The target was spore-associated protein A from Luteipulveratus mongoliensis: MGVLQPAEAHTASEAIAAGCGSGFKTVTDGHRAVTTPTGAKWGDVYLTYNASTRENCVVTVKTSYHGTASKTLARIAIEGESSFHQDWKAYEHFAAIKVKAGGKCVAYWADIAAPTGTAHAAGGRWDFANCG

The starting antibody Fv, numbered sequentially along each chain, was: VH: QVQLQQPGAELVKPGASVKLSCKASGYLSYYAYMNWVKQRPGQGLEWIGNIQPHYGNTHYNEKFKNKATLTVDTSSSTAYMQLSSLTSDDSAVYYCANFSVVGDYWGQGTLVTVSA VL: DIVMTQAAPSVPVTPGESVSISCRSSKSLLGSDGKNKLYWFLQRPGQSPQLLIYRGSKRYSGVPDRFSGSGSGTAFTLRISRVEAEDVGVYYCLQDVNNINTFGAGTKLELK

Modelled complex:
């Protein structure tokens, strides 16, 4: 069970603070809806940055199925690295991944699965940017 | 990370169809296209087409638009290419590949042999 | 329809030498985002292709720095400094404008 109440979806601020910590702010071009193939929105993904620690953090926030555990992905790729970093587990509320990527370009991705069956939503930016 | 698994070989008869599979182990990127590439023995690479796994939209090389049909089953993380009306010119290795600025993933290829 | 041309079908080299491989396109590969939609792949004998260079000049992760790409628009060059035996294979350029791809015919690198 997650830390927060299952009766209400997290705001962006709440999920960022819980998943990333203090001092993280959403960057330019750092927000995408997480949508099904037909465009239904199941949540949001945020690429955030902490200038003091030079860390990036990706948070995938559920609105559909909030409070019900389902596979939830937060992923970040750092340009120049051979693999990406991710948090991909069953969560009730959000997934988050934090990396030290200041000064490097990053790409980010999210996925929210339904609790049963094979339906899922996805969103993100599969291109390197935010290189500060 | 991501690995793309293809059957090693398919032996088929002229005039038949074959459906080639490409199973992603690990997370299949739903915004990166899955590409299919043909290579006849001793020859270069030819791009056949691609499919966006999440939305299902496709693009085809005009040469192959009446030969190949691309689909995806997201529940099994498997992309498919059906080749129809096979002739000896279709004998080749067929690769699936998911490549982008973020990642480069290729299957090992399926050798299709069209033989009477 | 974008035509990709690699004028040299093969290039013989001695280990330790440097070599350049050219690729030209019939139309500009510079996207509206200012990025060249050009990839370089190496296919070693008996293997699947592997990415070396994206956006015309960026090395893919894990690719040795003796590989470099340059050019923009319609003319691109892959340079291999200090060629090693493991560099043998066929080099392909690939354009990726508007999610439509076209390979060049390939350039085979052969050790003397």
């Amino acid at each position: 069970m997650g830390v927060l109440q299952p009766a209400e979806a997290h705001t962006a601020s709440e999920a960022i603070a819980a998943g990333c910590g203090s001092g993280f702010k959403t960057v330019t071009d750092g927000h995408r809806a997480v949508t099904t193939p037909t465009g239904a929105k199941w949540g949001d993904v945020y690429l955030t940055y902490n200038a003091s620690t030079r860390e990036n953090c990706v948070v995938t926030v559920k609105t559909s199925y909030h409070g019900t555990a389902s596979k939830t992905l937060a992923r970040i790729a750092i340009e120049g690295e051979s693999s990406f970093h991710q948090d991909w587990k069953a969560y009730e509320h959000f997934a988050a991944i934090k990396v030290k990527a200041g000064g490097k370009c990053v790409a980010y991705w999210a996925d929210i699965a339904a609790p049963t069956g094979t339906a899922h939503a996805a969103g993100g930016r599969w291109d390197f940017a935010n290189c500060g | 990370q991501v690995q793309l698994q293809q059957p090693g070989a398919e032996l088929v008869k002229p005039g038949a169809s074959v459906k080639l599979s490409c199973k992603a182990s690990g997370y299949l990127s739903y915004y990166a296209y899955m590409n299919w590439v043909k290579q006849r023995p001793g020859q270069g690479l030819e791009w056949i087409g691609n499919i966006q796994p999440h939305y299902g939209n496709t693009h085809y090389n005009e040469k192959f638009k009446n030969k190949a049909t691309l689909t995806v089953d997201t529940s099994s993380s498997t992309a498919y290419m059906q080749l129809s009306s096979l002739t000896s010119d279709d004998s080749a290795v067929y690769y699936c590949a998911n490549f982008s600025v973020v990642g480069d993933y290729w299957g090992q290829g399926t050798l299709v042999t069209v033989s009477a | 329809d974008i035509v990709m041309t690699q004028a040299a079908p093969s290039v013989p080299v001695t280990p330790g030498e440097s070599v350049s491989i050219s690729c030209r396109s019939s139309k500009s590969l510079l996207g509206s985002d200012g990025k060249n939609k050009l990839y370089w792949f190496l296919q070693r004998p008996g293997q699947s292709p592997q990415l070396l260079i994206y956006r015309g000049s960026k090395r893919y992760s894990g690719v040795p720095d003796r590989f470099s790409g340059s050019g923009s628009g319609t003319a691109f060059t892959l340079r291999i400094s200090r060629v090693e035996a493991e560099d043998v294979g066929v080099y392909y350029c690939l354009q990726d404008v508007n999610n439509i791809n076209t390979f060049g015919a390939g350039t085979k690198l052969e050790l003397k």

Every structure and outcome here was predicted by computer, and none was checked by experiment.

## Candidate 1: VH V101W and Y105S

We began with VH V101W and Y105S, both in CDR-H3. Val101 rested against target Asp127 and Phe128, while Tyr105 grazed target Phe84. Against the template, meaning the best design so far, predicted binding was judged worse, and the pair was dropped.

Trp101 kept those neighbours and hydrogen-bonded to Asp127, but VH Tyr27 lost its bond to target Asp111, and VH Gln1 lost contacts around target Ser83 and Phe84. The bulky indole may have shifted the fit, though either edit could have been responsible.

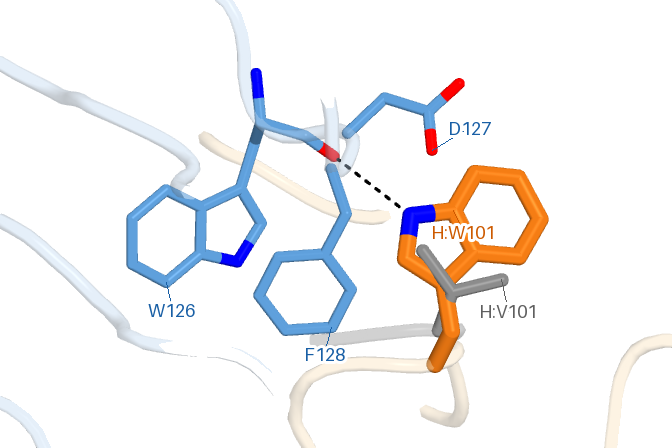
VH V101W is shown with the old side chain gray, the new one orange, and target Trp126, Asp127 and Phe128 blue. Only one of the repeated predictions is pictured each time, with dashes for its possible hydrogen bonds; the text follows the consensus of the predictions, so the two can differ.

## Candidate 2: VH V101P

Next, VH V101P alone replaced that same valine beside target Asp127 and Phe128. Predicted affinity was higher, and this became the template.

Pro101 touched only Phe128, and VH Gln1 lost its hydrogen bond to the target Phe84 backbone. The contacts therefore did not explain the gain; perhaps proline's ring stiffened the loop in a useful shape.

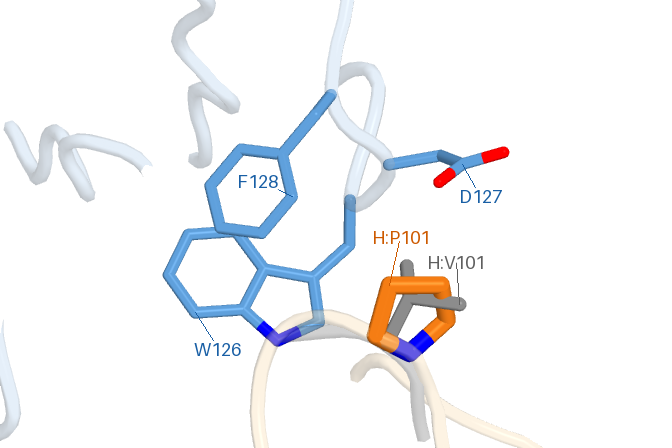
VH V101P appears beside target Trp126, Asp127 and Phe128.

## Candidate 3: VH A32V

VH A32V enlarged a CDR-H1 alanine that just brushed target Trp126. Carrying it, the binder formed a modelled interaction that roughly matched the template's, so alanine stayed.

Valine also only brushed the tryptophan, suggesting that its extra methyl groups found little to cover.

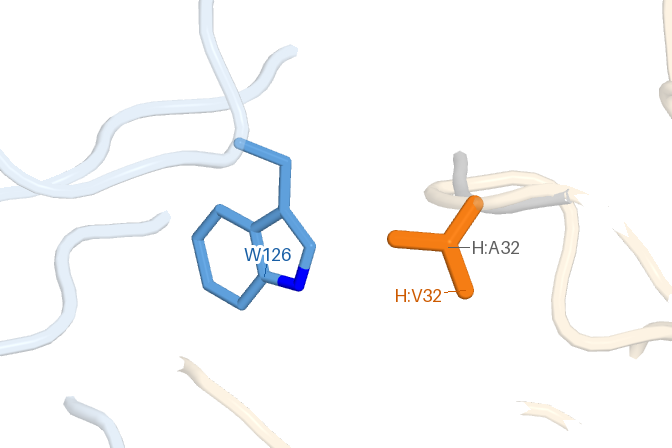
VH A32V is drawn with target Trp126.

## Candidate 4: VL Y54V

In the framework, VL Y54V replaced a tyrosine hydrogen-bonded to target Glu79. This variant was predicted to bind far less strongly and was set aside.

Valine made no lasting contact. In VH, His54 lost contact with target Thr36 and its bond to the Ala122 backbone, and Tyr55 lost its bond to target Thr35. A short, nonpolar side chain cannot donate a hydrogen bond to a carboxylate, which probably explained part of the cost.

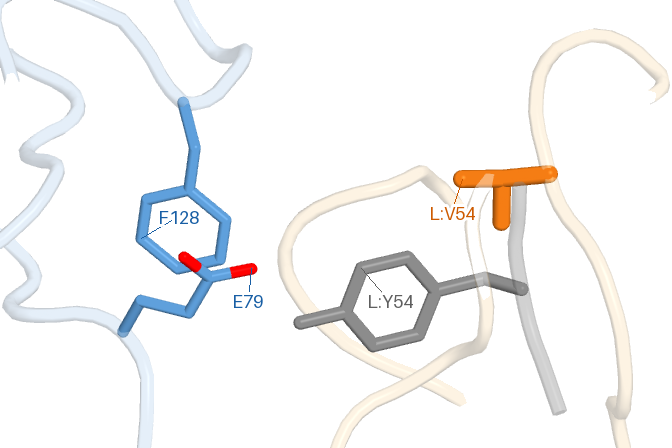
VL Y54V is shown with target Glu79 and Phe128.

## Candidate 5: VL K35I

VL K35I removed a CDR-L1 lysine that hydrogen-bonded to the backbone of target Phe128. Computed binding held about level, and the template was unchanged.

Isoleucine found no stable partner, while VH Tyr31 gained packing and a hydrogen bond with target Arg75. Either the lysine's bond mattered little or these contacts compensated.

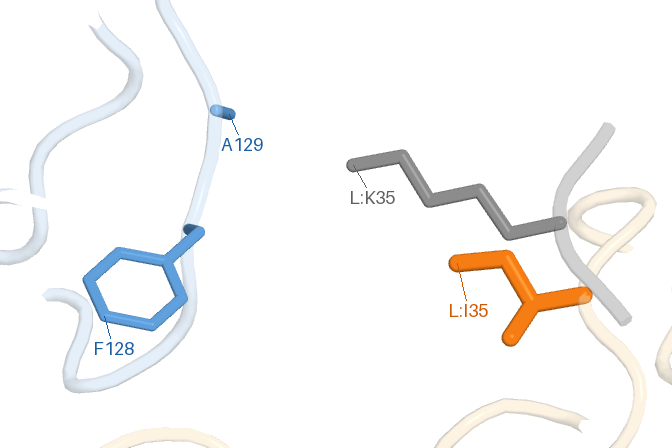
VL K35I appears with target Phe128 and Ala129.

## Candidate 6: VL Y54P

VL Y54P brought us back to the tyrosine bonded to target Glu79. Its modelled binding was judged worse than the template's, and tyrosine stayed.

Proline made no persistent contact. VL Lys58 gained packing against Glu79, but VH His54 and VL Arg55 lost their bonds to the backbones of target Ala122 and Phe128, respectively. Both replacements at this position pointed to a need for tyrosine's reach and hydroxyl.

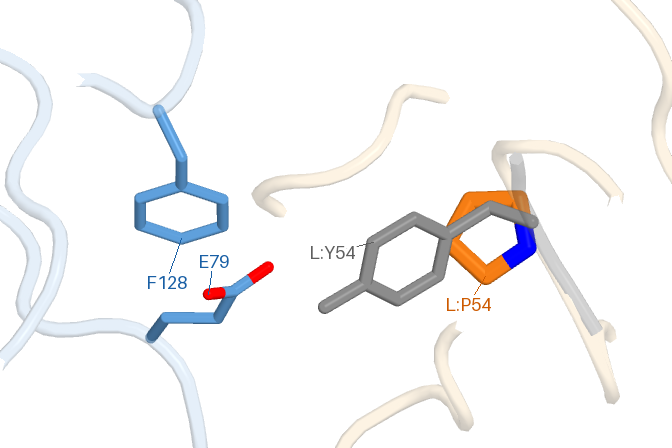
VL Y54P is drawn with target Glu79 and Phe128.

## Candidate 7: VH Y30H and H54Y

VH Y30H and H54Y came together. Tyr30 skimmed target Trp109, while His54, in CDR-H2, nestled among target Thr36, Pro37 and His120 to Ala122, hydrogen-bonding to the Thr35 and Ala122 backbones. Predicted affinity was lower than the template's, and neither edit was kept.

His30 lay against target Trp109 and Ala122, but Tyr54 retained only packing with His120 and Ala122. The longer ring probably could not reproduce histidine's backbone bonds, although that edit was not isolated.

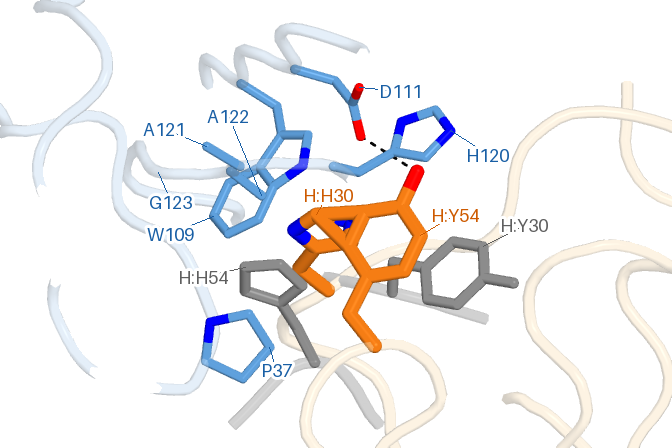
VH H54Y and Y30H are shown with target residues including Pro37, Trp109, His120 and Ala122.

## Candidate 8: VH P101L and VL S61R

VH P101L replaced the proline against target Phe128, and VL S61R a CDR-L2 serine lightly touching the target's Gly80 to Ser82 loop. With both, the computed interaction was weaker than the template's, so they were discarded.

Leu101 touched target Asp127 and Phe128, while Arg61 leaned on Gly80 and Ser82 and bonded to the Glu81 backbone. Why did added contact not help? Losing proline's rigidity, or pinning down a flexible arginine, may have outweighed it.

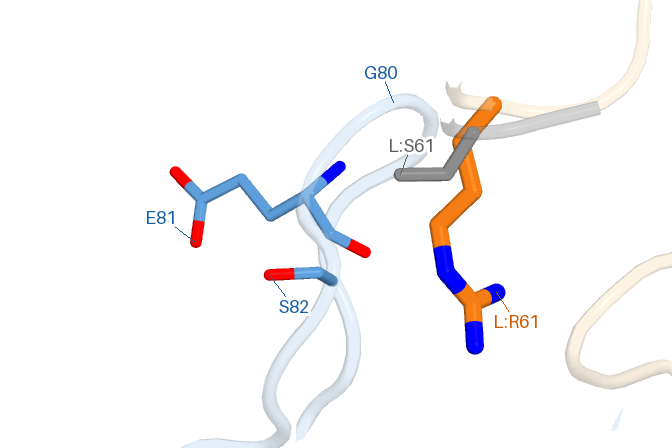
VL S61R appears beside target Gly80, Glu81 and Ser82.

## Candidate 9: VH Y31G and VL S61Q

VH Y31G removed a ring lying against target Trp109 and Trp126, while VL S61Q lengthened the serine skimming target Gly80 to Ser82. The variant was expected to bind more strongly and became the template.

Gly31 scarcely reached the tryptophans, but Gln61 settled along the loop. Glutamine's neutral, polar chain may have suited that surface, or glycine may have relaxed CDR-H1; the credit could not be divided.

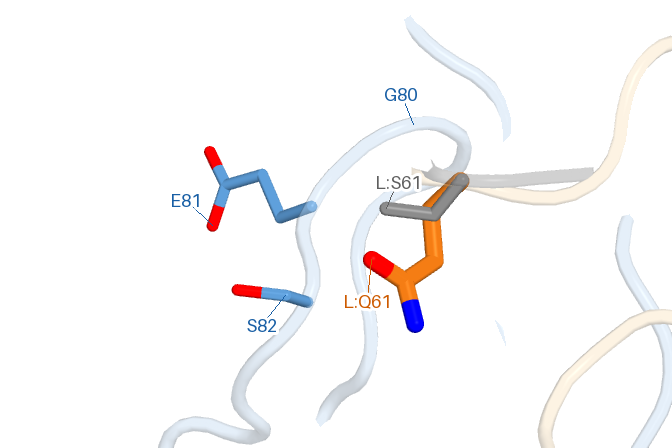
VL S61Q is drawn with target Gly80, Glu81 and Ser82.

## Candidate 10: VH Y30S and H54P

VH Y30S changed the tyrosine grazing target Trp109, and VH H54P the histidine bonded to the target Thr35 backbone and tucked against Thr36, Pro37 and His120 to Ala122. Predicted binding worsened sharply, and the template stood.

Ser30 made only glancing contacts, and Pro54 kept just His120 and Ala122. VH Tyr55 gained packing with target Thr36 and Ala122 but lost its bond to Thr35. Proline cannot donate a hydrogen bond, so losing histidine's backbone anchor was again a plausible cause.

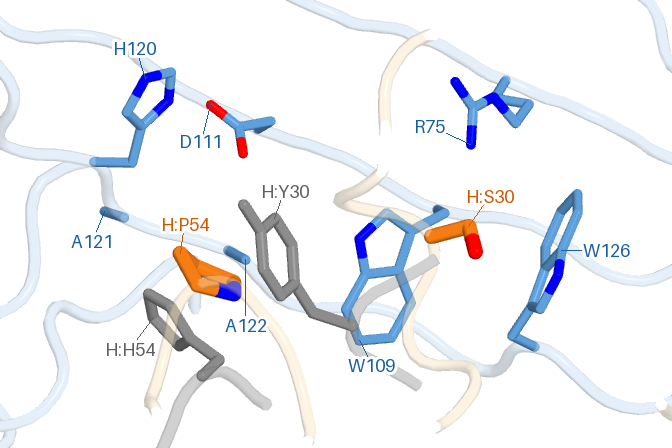
VH H54P and Y30S are shown with target residues including Arg75, Trp109, His120 and Ala122.

## Candidate 11: VH S29T and Y30R

VH S29T and Y30R altered a serine with no consistent target contact and the tyrosine at the edge of target Trp109. Predicted binding was judged better, and both edits entered the template.

Thr29 hydrogen-bonded to target Arg75 and fitted against Trp109 and Trp126, while Arg30 lay against target His120 and bonded to it. Target Asp127 gained contact with VH Val102 and was no longer near the like-charged VL Asp33. Threonine's hydroxyl and methyl plausibly suited this mixed polar and aromatic patch, though neither edit was tested alone.

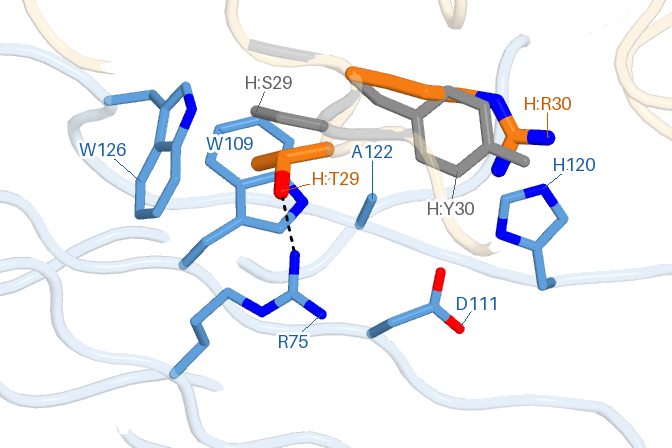
VH S29T and Y30R appear with target residues including Arg75, Trp109, His120 and Trp126.

## Candidate 12: VH T29K and VL Q61S

VH T29K replaced the threonine engaging target Arg75, Trp109 and Trp126, and VL Q61S restored serine along target Gly80 to Ser82. Computed affinity was far lower than the template's, and both were dropped.

Ser61 hydrogen-bonded to the loop's backbone, but Lys29 only grazed Trp109, and the losses elsewhere included VL Lys58's salt bridge to target Glu79. A long, positive side chain probably fitted poorly near Arg75, although the serine may have contributed.

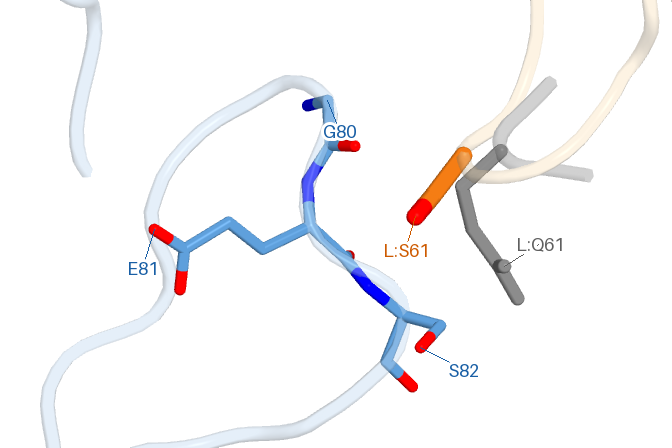
VL Q61S is shown beside target Gly80, Glu81 and Ser82.

## Candidate 13: VH Y27N and VL R55W

VH Y27N replaced a tyrosine that covered target Leu73, Arg75, Trp88, Trp109 and Asp111, hydrogen-bonding to Trp109 and Asp111. VL R55W replaced an arginine salt-bridged to target Asp127 and bonded to the Phe128 backbone. Carrying both, the binder formed a much weaker modelled interaction, and the template remained.

The antibody sat differently, with Asn27 lacking stable contact and Trp55 against target Thr28 and Asp29. Losing an aromatic anchor and a charge pair together probably undermined the earlier arrangement.

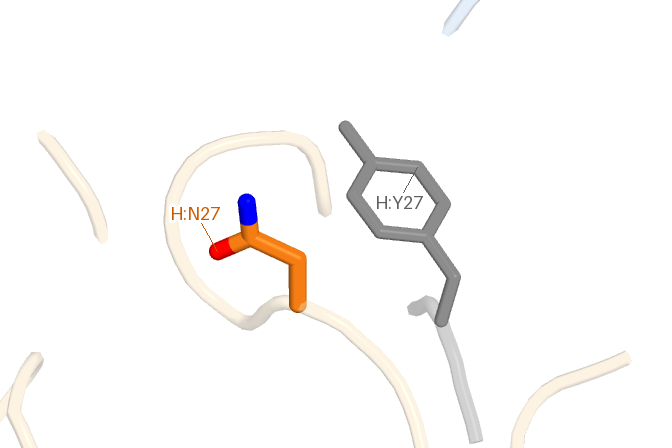
VH Y27N is shown with the old binder laid onto the new pose and no target residue near enough to draw.

## Candidate 14: VH Y27N and VL Q61E

VH Y27N, at the tyrosine spanning that Leu73 and Trp109 patch of the target, now came with VL Q61E, at the glutamine along target Gly80 to Ser82. This variant was predicted to bind far less strongly and was not kept.

Glu61 preserved the loop contacts, whereas Asn27 touched only target Trp88. The missing ring seemed the likelier cause, but a new negative charge near target Glu81 could also have hurt.

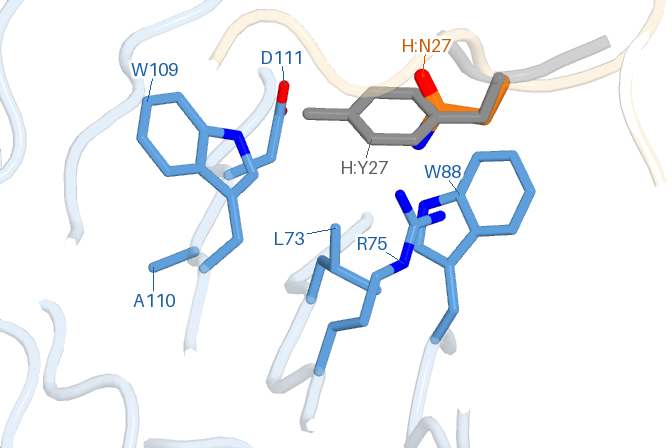
VH Y27N is drawn with target residues including Leu73, Arg75, Trp88, Trp109 and Asp111.

## Candidate 15: VH R30Y and Y55G

VH R30Y replaced the arginine bonded to target His120, and VH Y55G a tyrosine that bonded to target Thr35 and rested on Pro37. Modelled binding worsened greatly, leaving the template in place.

Tyr30 instead bonded to target Arg75 and touched Trp126, while Gly55 hardly reached Pro37. VH Tyr27 gained contact with target His120 but lost Leu73, Arg75 and its bond to Trp109. The restored ring may have displaced Tyr27, compounding the loss in CDR-H2.

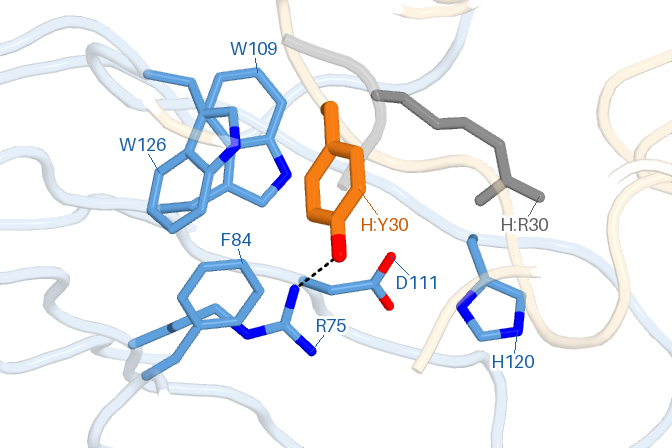
VH R30Y appears with target residues including Arg75, Trp109, His120 and Trp126.

## What the predictions favored

The best design was candidate 11, carrying VH S29T, Y30R, Y31G and V101P with VL S61Q. It was predicted to bind far better than the start, through a confidently modelled interface.

Its sequence was: VH: QVQLQQPGAELVKPGASVKLSCKASGYLTRGAYMNWVKQRPGQGLEWIGNIQPHYGNTHYNEKFKNKATLTVDTSSSTAYMQLSSLTSDDSAVYYCANFSPVGDYWGQGTLVTVSA VL: DIVMTQAAPSVPVTPGESVSISCRSSKSLLGSDGKNKLYWFLQRPGQSPQLLIYRGSKRYQGVPDRFSGSGSGTAFTLRISRVEAEDVGVYYCLQDVNNINTFGAGTKLELK

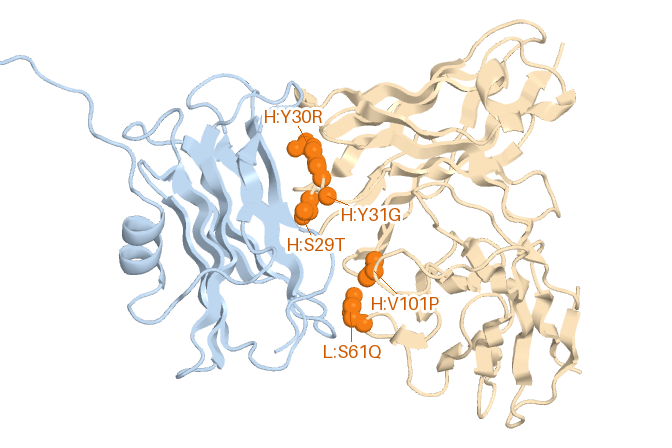
The final complex shows the target in pale blue, the binder in pale orange, and side chains that differ from the start as orange spheres.

So what did this target want? In CDR-H1, the predictions favored a hydrogen-bonding aromatic at VH 27, across the strands bearing target Arg75, Trp109 and Asp111. Beside it went a compact threonine at 29, an arginine at 30 reaching target His120, and glycine at 31. In CDR-H2 they favored VH His54 and Tyr55, polar rings that bonded to target Thr35. All these preferences came from paired edits, as did that for neutral glutamine at VL 61.

Single edits gave firmer support to proline at VH 101, against target Phe128, and tyrosine at VL 54, bonded to target Glu79. Nonpolar VH Val102 met the target's aromatic residues, and positive VL Arg55 and Lys58 complemented target Asp127 and Glu79, while VH 32 and VL 35 tolerated the changes tried.

The predictions argued against shrinking the anchoring tyrosines, replacing VH His54, or putting lysine at VH 29 or bulk at VH 101, even when a candidate gained new contacts.